# Redesigning a minibinder against a DUF3795 protein

The target is a DUF3795 domain-containing protein from Methanomicrobia.

Target sequence: MNEKKFTAWCGLCCIDCIPSNKDLFNLAHKLEEKLSYLQFDEYAKLKAEKNPAFEDYPVFIKVLKEIKSLKCSMPCREGGGKPVCEIRNCVQDKGYLGCWECGDRRSCTKLDYLRSVHPSLDYHLDLIGKYGPENWISKRGIHYRWQKESAEKTKS

Starting binder: GLTAAERVKRAIEKLSADDLKFFYMLVKAHPGGFDSDEAGEIKDKISEILSERLSPEEREAAAAAVWAEYARYVRRNQ

Here is the predicted structure of the unmutated complex.
């Protein structure tokens, strides 16, 4: 039951999604809070006299705030994700549960952005179609390249 | 006194699920005067309220109608 919740319209898994990683945003918040408490902006000005990298401290803080803005507090299927998502809109307009139900998905250019980052996307969509979205998350383990590469690297 | 974000978090307790989901999308797209931490707190609170009130299936069903409404809102405002 909960597995469908995390199987996004496009075939990505919300559990593995960077914007859903609560620890990332908690760490970013705590770091910025500590730096603010220590008045690190003033300290960085002093350190910049010998180390030019600290001249970029204001840019670093800007980026840290942008990271925190990525935060997604609920799964895509439940209203999270991008406010406007062409893939989600297409899937909903066609009445599909996700792209794994679309007969044109292999030629679909809307997915090309995701393919560039997730090279196994089309294979995963095939498997989601076979297992169903409610059974996918528990079976995704050996299908993600980084999980397989990690297992090979550790040789446990 | 309460911060603006704290006042908003208390006020949204009374909103319907549809209004909460629409507001979530607005905060994510246009945080207004809220900084990134405040916007995150409001989004988290909305998720918490919806999880307390609705089943996973009910949350998904409610989202579909609101997405269509939000998409029309965005198109009107280009």
């Amino acid at each position: 039951m909960n597995e469908k919740k995390f199987t996004a319209w496009c075939g990505l898994c919300c559990i593995d999604c960077i914007p859903s990683n609560k620890d990332l945003f908690n760490l970013a918040h705590k770091l910025e809070e500590k730096l603010s408490y220590l008045q690190f902006d003033e300290y960085a000005k002093l350190k910049a006299e010998k180390n030019p990298a600290f001249e970029d401290y204001p840019v670093f803080i800007k980026v840290l705030k942008e990271i925190k803005s990525l935060k997604c507090s609920m799964p895509c299927r439940e209203g999270g994700g991008k406010p406007v998502c062409e893939i989600r809109n297409c899937v909903q307009d066609k009445g599909y549960l996700g792209c794994w139900e679309c007969g044109d998905r292999r030629s679909c250019t809307k997915l090309d952005y995701l393919r560039s980052v997730h090279p196994s996307l089309d294979y995963h969509l095939d498997l989601i179609g076979k297992y169903g979205p409610e059974n996918w998350i528990s079976k995704r383990g050996i299908h993600y390249r980084w999980q397989k590469e990690s297992a090979e690297k550790t040789k446990s | 006194g309460l911060t603006a974000a704290e006042r908003v978090k208390r006020a949204i307790e009374k909103l319907s699920a549809d209004d909460l989901k629409f507001f979530y999308m607005l905060v994510k797209a246009h945080p207004g005067g809220f900084d990134s931490d405040e916007a995150g707190e409001i989004k988290d609170k909305i998720s918490e309220i919806l999880s307390e009130r609705l089943s996973p299936e009910e949350r998904e069903a409610a989202a579909a109608a609101v997405w269509a409404e939000y998409a029309r809102y965005v198109r009107r405002n280009q």

All structures and binding changes here are computer predictions, not laboratory measurements.

## Trial 1: K21L/D37T/W67Y/A68R

Q: Binder K21 hydrogen-bonds to target E78's backbone, D37 engages target H29 and K68 near E32, W67 rests on target W9, G79, R88 and Q92, and A68 has no steady partner. What does replacing all four do?

A: Predicted affinity rises sharply, making this the best design so far. Y67 hydrogen-bonds to the target backbone at C76, G80 and G81, T37 bonds to target K68, and L21 and R68 only graze the surface. Tyrosine's hydroxyl may anchor the target loop while threonine relieves repulsion from target E32, but neither effect is isolated.

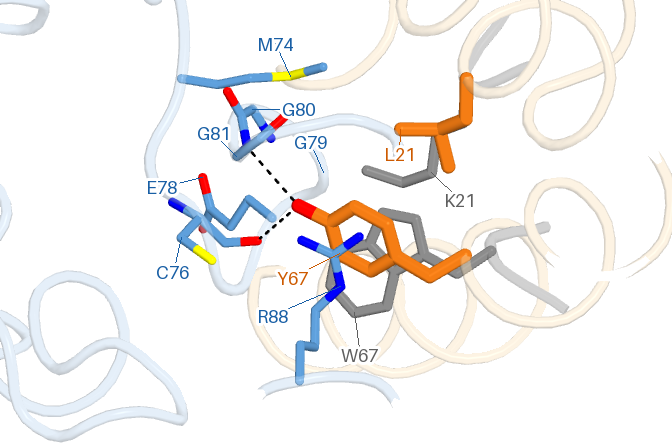
W67Y and K21L near target C76, E78 and G81, with old side chains gray, new ones orange and target residues blue. These views use one predicted model apiece and draw its polar contacts as dashes; a bond that most other predictions lack is treated as absent in the text.

## Trial 2: K43R/S47A/P56V

Q: Binder K43 and S47 hydrogen-bond to the backbone of target K71 and S73 respectively, while P56 brushes target N2 and E78. How do arginine, alanine and valine compare?

A: The variant is predicted to bind better, so these substitutions join the first four. R43 keeps its backbone bond, A47 sits against target S73 and M74 without one, and V56 stays peripheral. Binder K28 regains a bond to target K71's backbone, which may contribute.

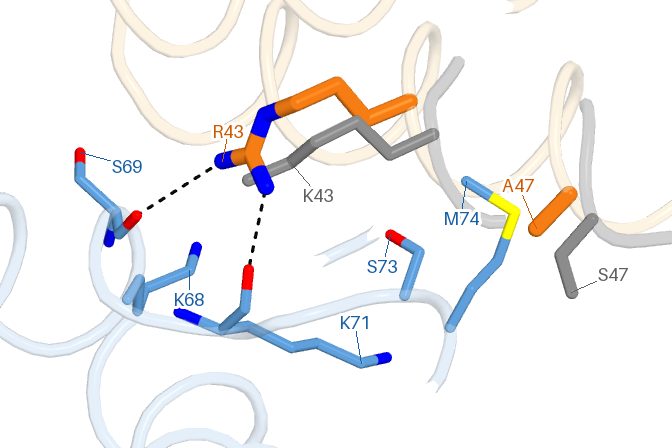
K43R and S47A beside target K71, S73 and M74.

## Trial 3: L21N/K28N/R43N/D44W

Q: Binder L21 skims target M74, K28 and R43 bond to target K71's backbone, and D44 forms a salt bridge with that lysine. What happens with three asparagines and a tryptophan?

A: Predicted affinity falls steeply, and the substitutions are dropped. No reliable binding arrangement emerges, so disrupted bonding around target K71 is only a plausible cause.

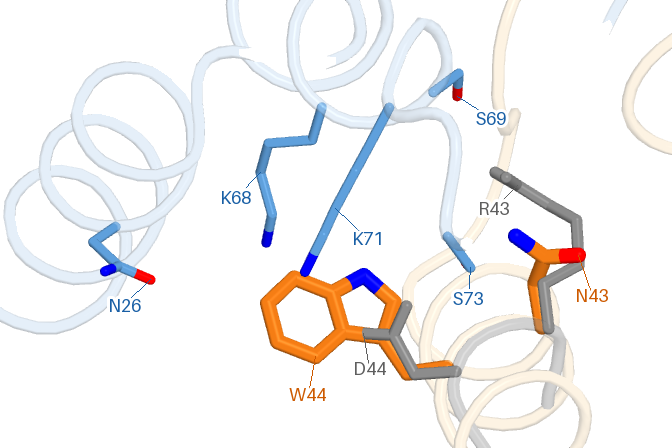
D44W and R43N overlaid on the earlier pose, near target K71 and S73.

## Trial 4: S36Y/A47L/V74Y

Q: Binder S36 bonds to target K65's backbone, A47 meets target S73 and M74, and V74 touches target V84. What if all three grow?

A: The variant heavily underperforms in silico and is set aside. Y36 reaches target E66 and S69, while L47 and Y74 keep the old partners. Crowding is possible, but the contacts offer no clear explanation.

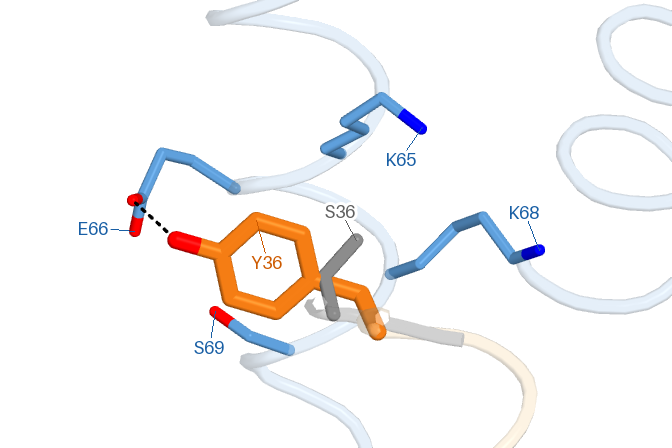
S36Y with target K65, E66 and S69.

## Trial 5: M25R/A47P/V56S/R59H

Q: Binder M25 lies on target P83, A47 on target M74, and V56 near target N2, while R59 pairs with target E78. How does this set fare?

A: It is predicted to bind much worse and is discarded. R25, S56 and H59 all form hydrogen bonds, but R25 brings positive charge close to target R88. That repulsion may hurt, as may a proline within helix 3.

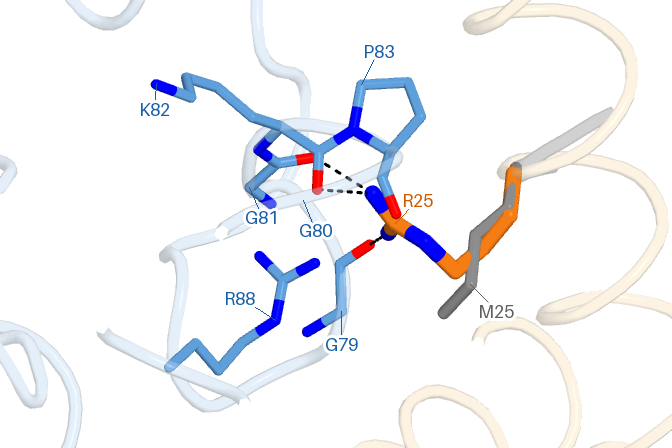
M25R near target G79, P83 and R88.

## Trial 6: S36V/Y67K/R68Y

Q: In the best design so far, S36, Y67 and R68 bond to the target backbone at K65, C76/G81 and Q92 respectively. What follows from exchanging them?

A: A large fall in predicted affinity rules this set out. V36 loses its bond, Y68 shifts to target D93, and K67 bonds to the backbone of target G80 and K82. Lysine probably pays for lacking a ring and sitting beside positive target R88.

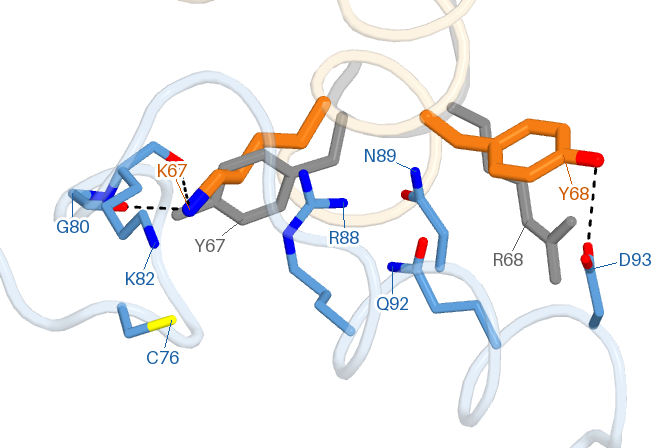
Y67K and R68Y among target G80, R88 and D93.

## Trial 7: L21K/R59H/Y67E

Q: Binder L21 grazes target E78, R59 forms a salt bridge with it, and Y67 leans on target R88. What do lysine, histidine and glutamate bring?

A: Modelled binding is far weaker, so none is kept. K21 bonds to target E78's backbone, H59 loses the salt bridge, and E67 pairs with target R88. That new pair may not make up for tyrosine's lost loop bonds.

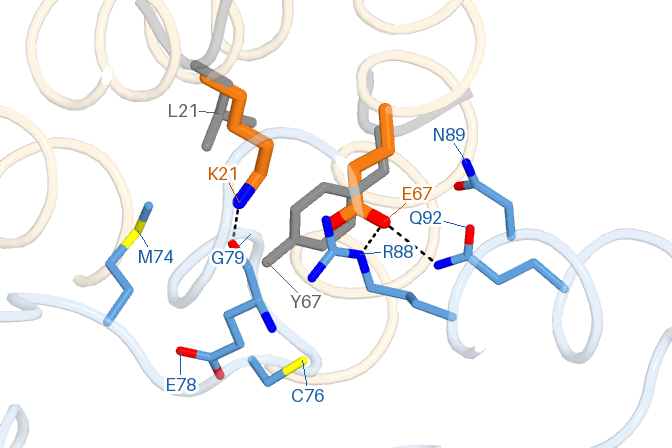
Y67E and L21K with target E78, R88 and Q92.

## Trial 8: D44L/A64P/Y70G

Q: Binder D44 holds target K71 and S73, A64 contacts target W9 and Q92, and Y70 covers target P83 and V84. Where do leucine, proline and glycine lead?

A: Predicted affinity drops sharply, and the variant is left behind. L44 loses the polar bonds, G70 has no lasting contact, and P64 rests on target Q92. Proline and glycine may also destabilize helix 4.

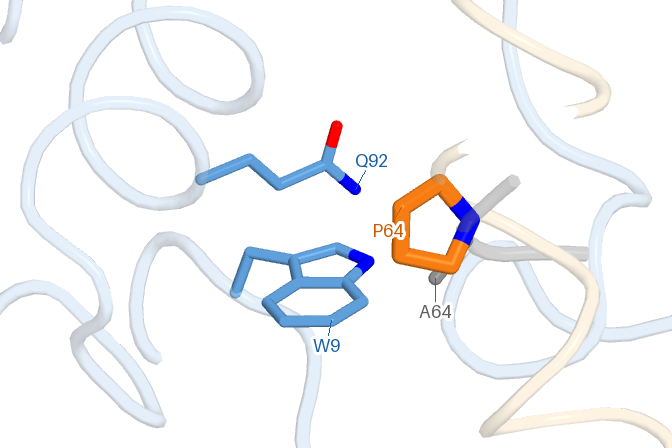
A64P beside target W9 and Q92.

## Trial 9: Y24F/A47M/E60P/R68Y

Q: Binder Y24 bonds to target S73's backbone, A47 adjoins target M74, E60 pairs with target K4 and R77, and R68 meets target Q92. What is the effect of changing them together?

A: The design is predicted to bind far worse and is not retained. Its placement is uncertain, though the missing hydroxyl, added bulk at 47 and a helical proline are all suspects.

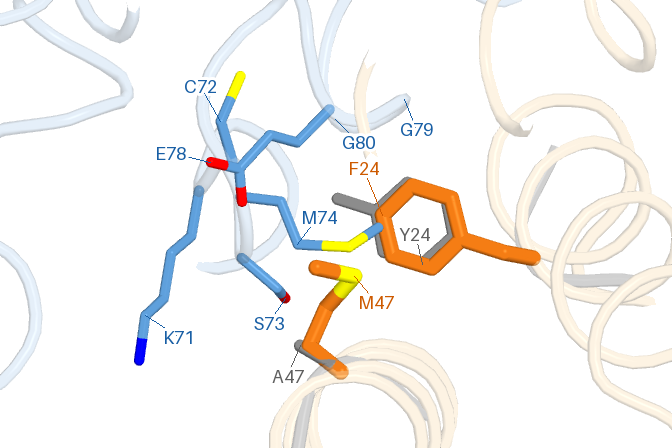
Y24F and A47M superimposed on the earlier pose, by target S73 and M74.

## Trial 10: Y24A/Y67V/Y70M/R75K

Q: Binder Y24, Y67 and Y70 line the target loop from S73 to V84, while R75 has no regular partner. What if the rings go and R75 becomes lysine?

A: This version greatly underperforms in silico and is shelved. A24 scarcely reaches target M74, V67 makes no loop bonds, M70 loses target V84, and K75 stays unengaged. Reduced coverage of the loop is the likely cost.

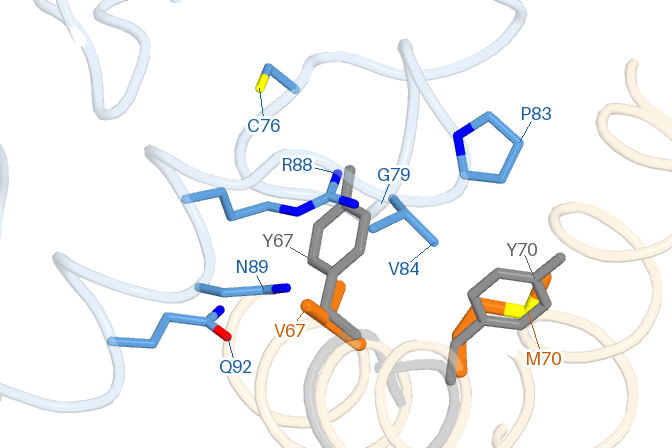
Y67V and Y70M near target P83, V84 and R88.

## Trial 11: D44Q/Y70M/R75H

Q: Binder D44 pairs with target K71, Y70 spans target P83 and V84, and R75 lacks steady contacts. How do glutamine, methionine and histidine perform?

A: Predicted affinity falls a long way, so the old residues stay. Q44 bonds to target S73 but loses the salt bridge, M70 touches only target P83, and H75 remains free. Binder K28 and R43 also release target K71, suggesting a loosened polar network.

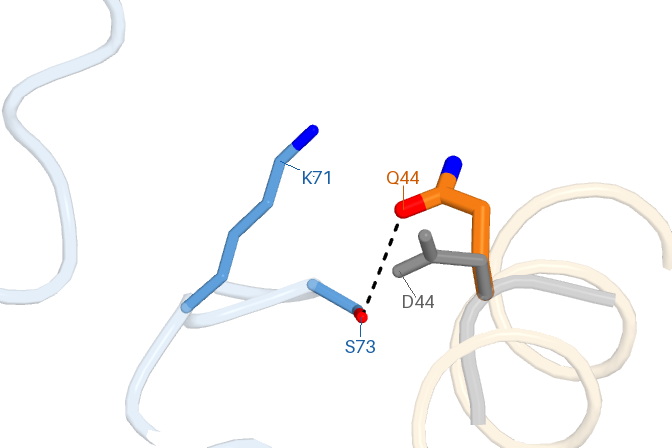
D44Q with target K71 and S73.

## Trial 12: S36T/L50H/Y67F

Q: Binder S36 bonds to target K65, L50 rests against target M74, and Y67 bonds to target C76 and G81. What comes of threonine, histidine and phenylalanine?

A: Much weaker binding is predicted, with no dependable pose, and the set is rejected. Phenylalanine lacks tyrosine's hydroxyl and histidine is more polar than leucine, so either could be responsible.

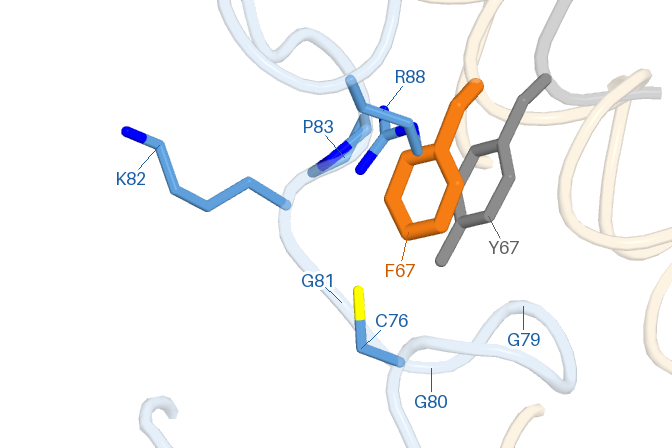
Y67F placed on the earlier pose, near target C76, G81 and R88.

## Trial 13: A63F/A64H/Y67F/R68L

Q: Binder A63 touches target E78, A64 and R68 bond to target Q92, and Y67 bonds to the target loop. How does remodelling this face of helix 4 turn out?

A: It underperforms by a wide margin in silico and goes no further. F63 spreads onto target W9, G79 and R88, but F67 loses the loop bonds, H64 only brushes target Q92, and L68 disengages. Extra packing apparently cannot replace those bonds.

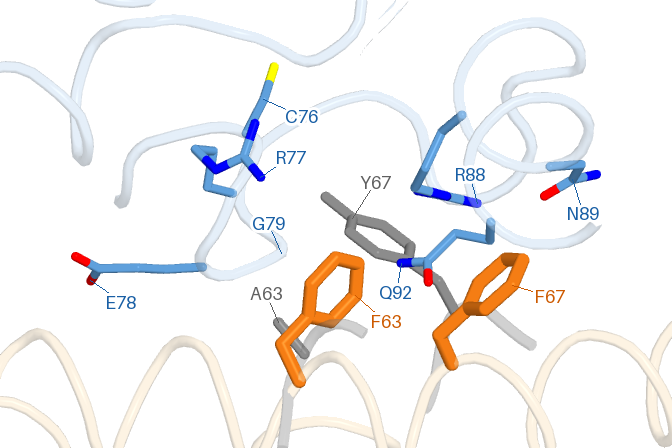
Y67F and A63F among target E78, G79 and R88.

## Trial 14: D35Q/T37E/A63H

Q: Binder D35 lightly touches target K65, T37 bonds to target K68, and A63 sits against target E78. What do longer polar side chains do?

A: Predicted affinity plunges, and they are not adopted. With the pose unresolved, one can only suspect that E37 revives repulsion from target E32 or that H63 fits poorly.

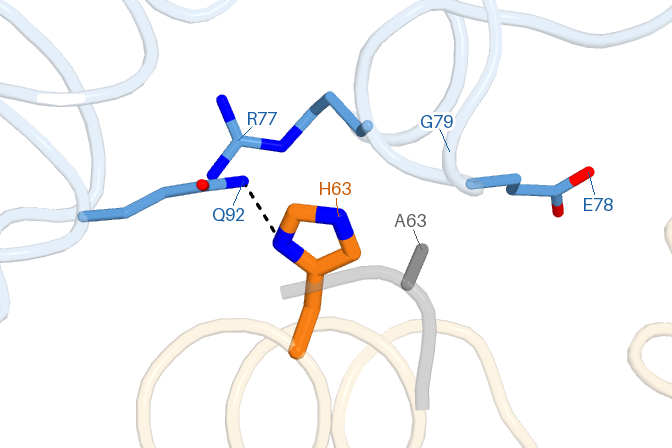
A63H near target R77, E78 and G79.

## Trial 15: S36M/R59Q/E60Q/R68K

Q: Binder R59 forms a salt bridge with target E78, as E60 does with target K4 and R77, while S36 and R68 bond to target K65 and Q92. What happens when all four change?

A: Predicted affinity holds about level, and the best design so far stands. Q59 bonds to target E78's backbone, Q60 lies against target K5 and R77, and M36 and K68 still touch target K65 and Q92. The salt bridges seem replaceable, perhaps because water screens them.

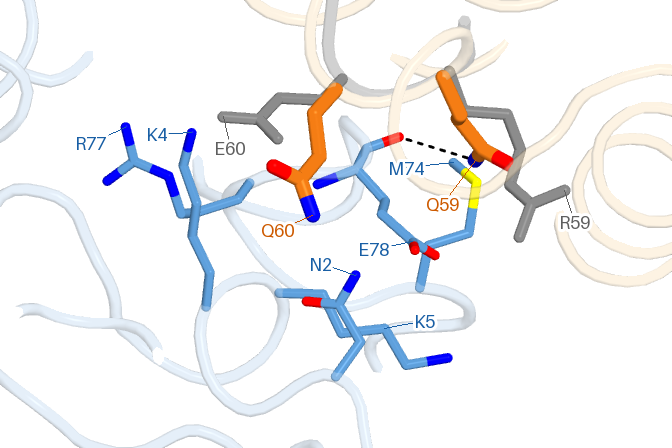
E60Q and R59Q with target K4, K5, R77 and E78.

## Trial 16: T37S/R43Q/Y67W/R68A

Q: Binder T37, R43, Y67 and R68 hydrogen-bond to target K68, K71, C76/G81 and Q92 respectively. What if the first two shrink and the others revert?

A: The result is predicted to bind much worse and is dropped. S37 and Q43 keep their bonds, while A68 loses contact. W67 packs broadly without bonding to the loop, again suggesting that tyrosine's hydroxyl matters.

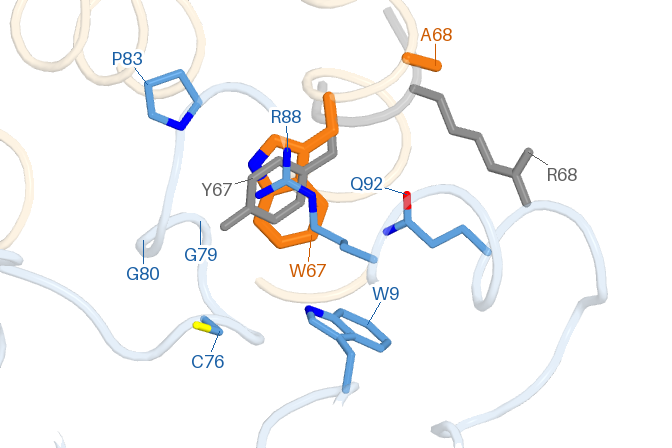
Y67W and R68A beside target W9, R88 and Q92.

## Trial 17: V56Q/R59Q/E60M/V74L

Q: Binder V56 skims target N2, R59 pairs with target E78, E60 with target K4 and R77, and V74 meets target V84. How does this combination do?

A: Computed affinity falls heavily, no convincing pose appears, and the set is discarded. The cause is unclear, though R59Q's tolerance in trial 15 points toward the other substitutions.

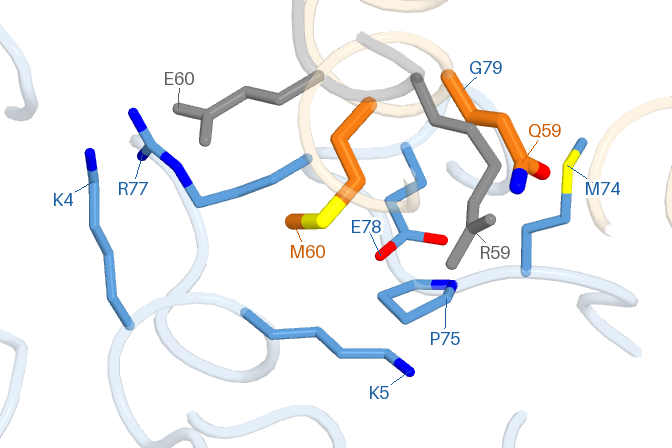
E60M and R59Q mapped onto the earlier pose, by target K4, R77 and E78.

## Trial 18: A29S/A64I/R68L

Q: Binder A29 touches target P83, A64 touches target W9, and both A64 and R68 bond to target Q92. What changes with serine, isoleucine and leucine?

A: Predicted binding is essentially unchanged, so the substitutions are not carried forward. I64 stays on target W9, S29 eases off target P83, and both bonds to target Q92 vanish, suggesting they contribute little.

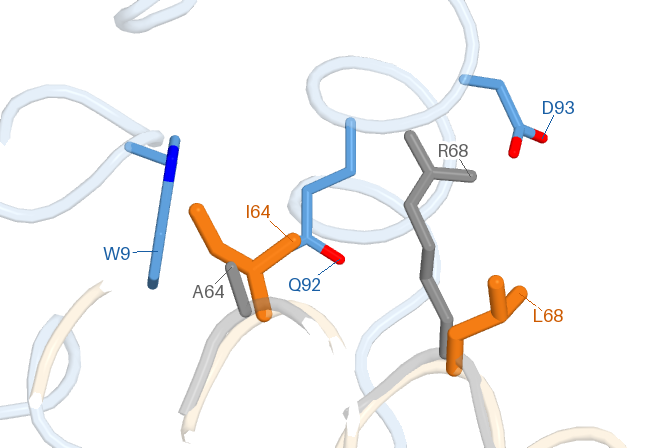
A64I and R68L near target W9 and Q92.

## Trial 19: S36Y/R43Q/Y67E

Q: Binder S36, R43 and Y67 bond to the target backbone at K65, K71 and C76/G81. How do tyrosine, glutamine and glutamate compare?

A: The variant strongly underperforms in silico and is set aside. Y36 rests on target K65, K68 and S69, and Q43 keeps its bond. E67 again trades loop bonds for a salt bridge with target R88, probably a poor exchange.

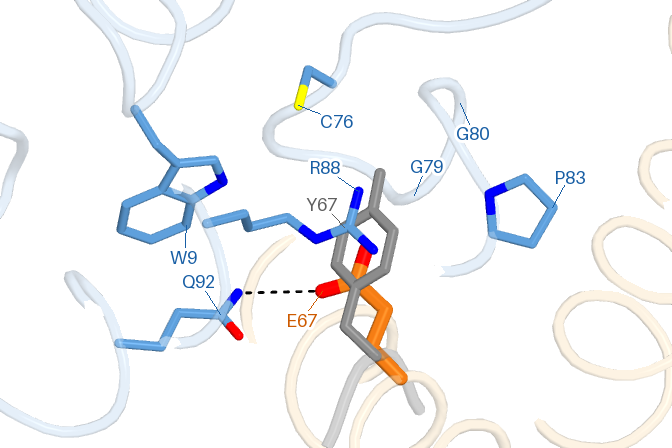
Y67E with target C76, R88 and Q92.

## The best design: K21L/D37T/K43R/S47A/P56V/W67Y/A68R

The overall best comes from trial 2 and includes the substitutions of trial 1. It is predicted to bind far better than the start, with a confidently modelled interface.

Final binder: GLTAAERVKRAIEKLSADDLLFFYMLVKAHPGGFDSTEAGEIRDKIAEILSERLSVEEREAAAAAVYREYARYVRRNQ

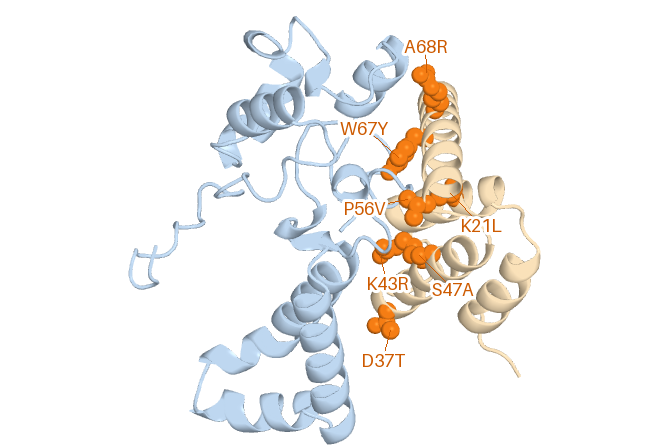
The final complex, with the target pale blue, the binder pale orange and side chains that differ from the start as orange spheres.

## What this target wants from a binder

Every trial changes several residues, so preferences at single positions are inferences. Above all, the predictions favor hydrogen bonds to the backbone of the target loop from K71 to V84. Tyrosine at binder position 67 is the clearest case, bonding to target C76 and G81 while lying against G79 and R88. Every variant that replaces it is predicted to bind much worse.

Elsewhere on the binder, the predictions favor tyrosines at 24 and 70 to cover the loop, and aspartate at 44, with K28 and R43, to hold target K71. They also favor a small residue at 47, nonpolar M25 and L50 against target P83 and M74, and a neutral hydrogen-bonding residue at 37.

The salt bridges from binder positions 59 and 60 and the bonds to target Q92 appear more negotiable. The predictions argue against new prolines or glycines within the binder's helices, positive charge beside target R88, and extra bulk gained at the expense of loop hydrogen bonds.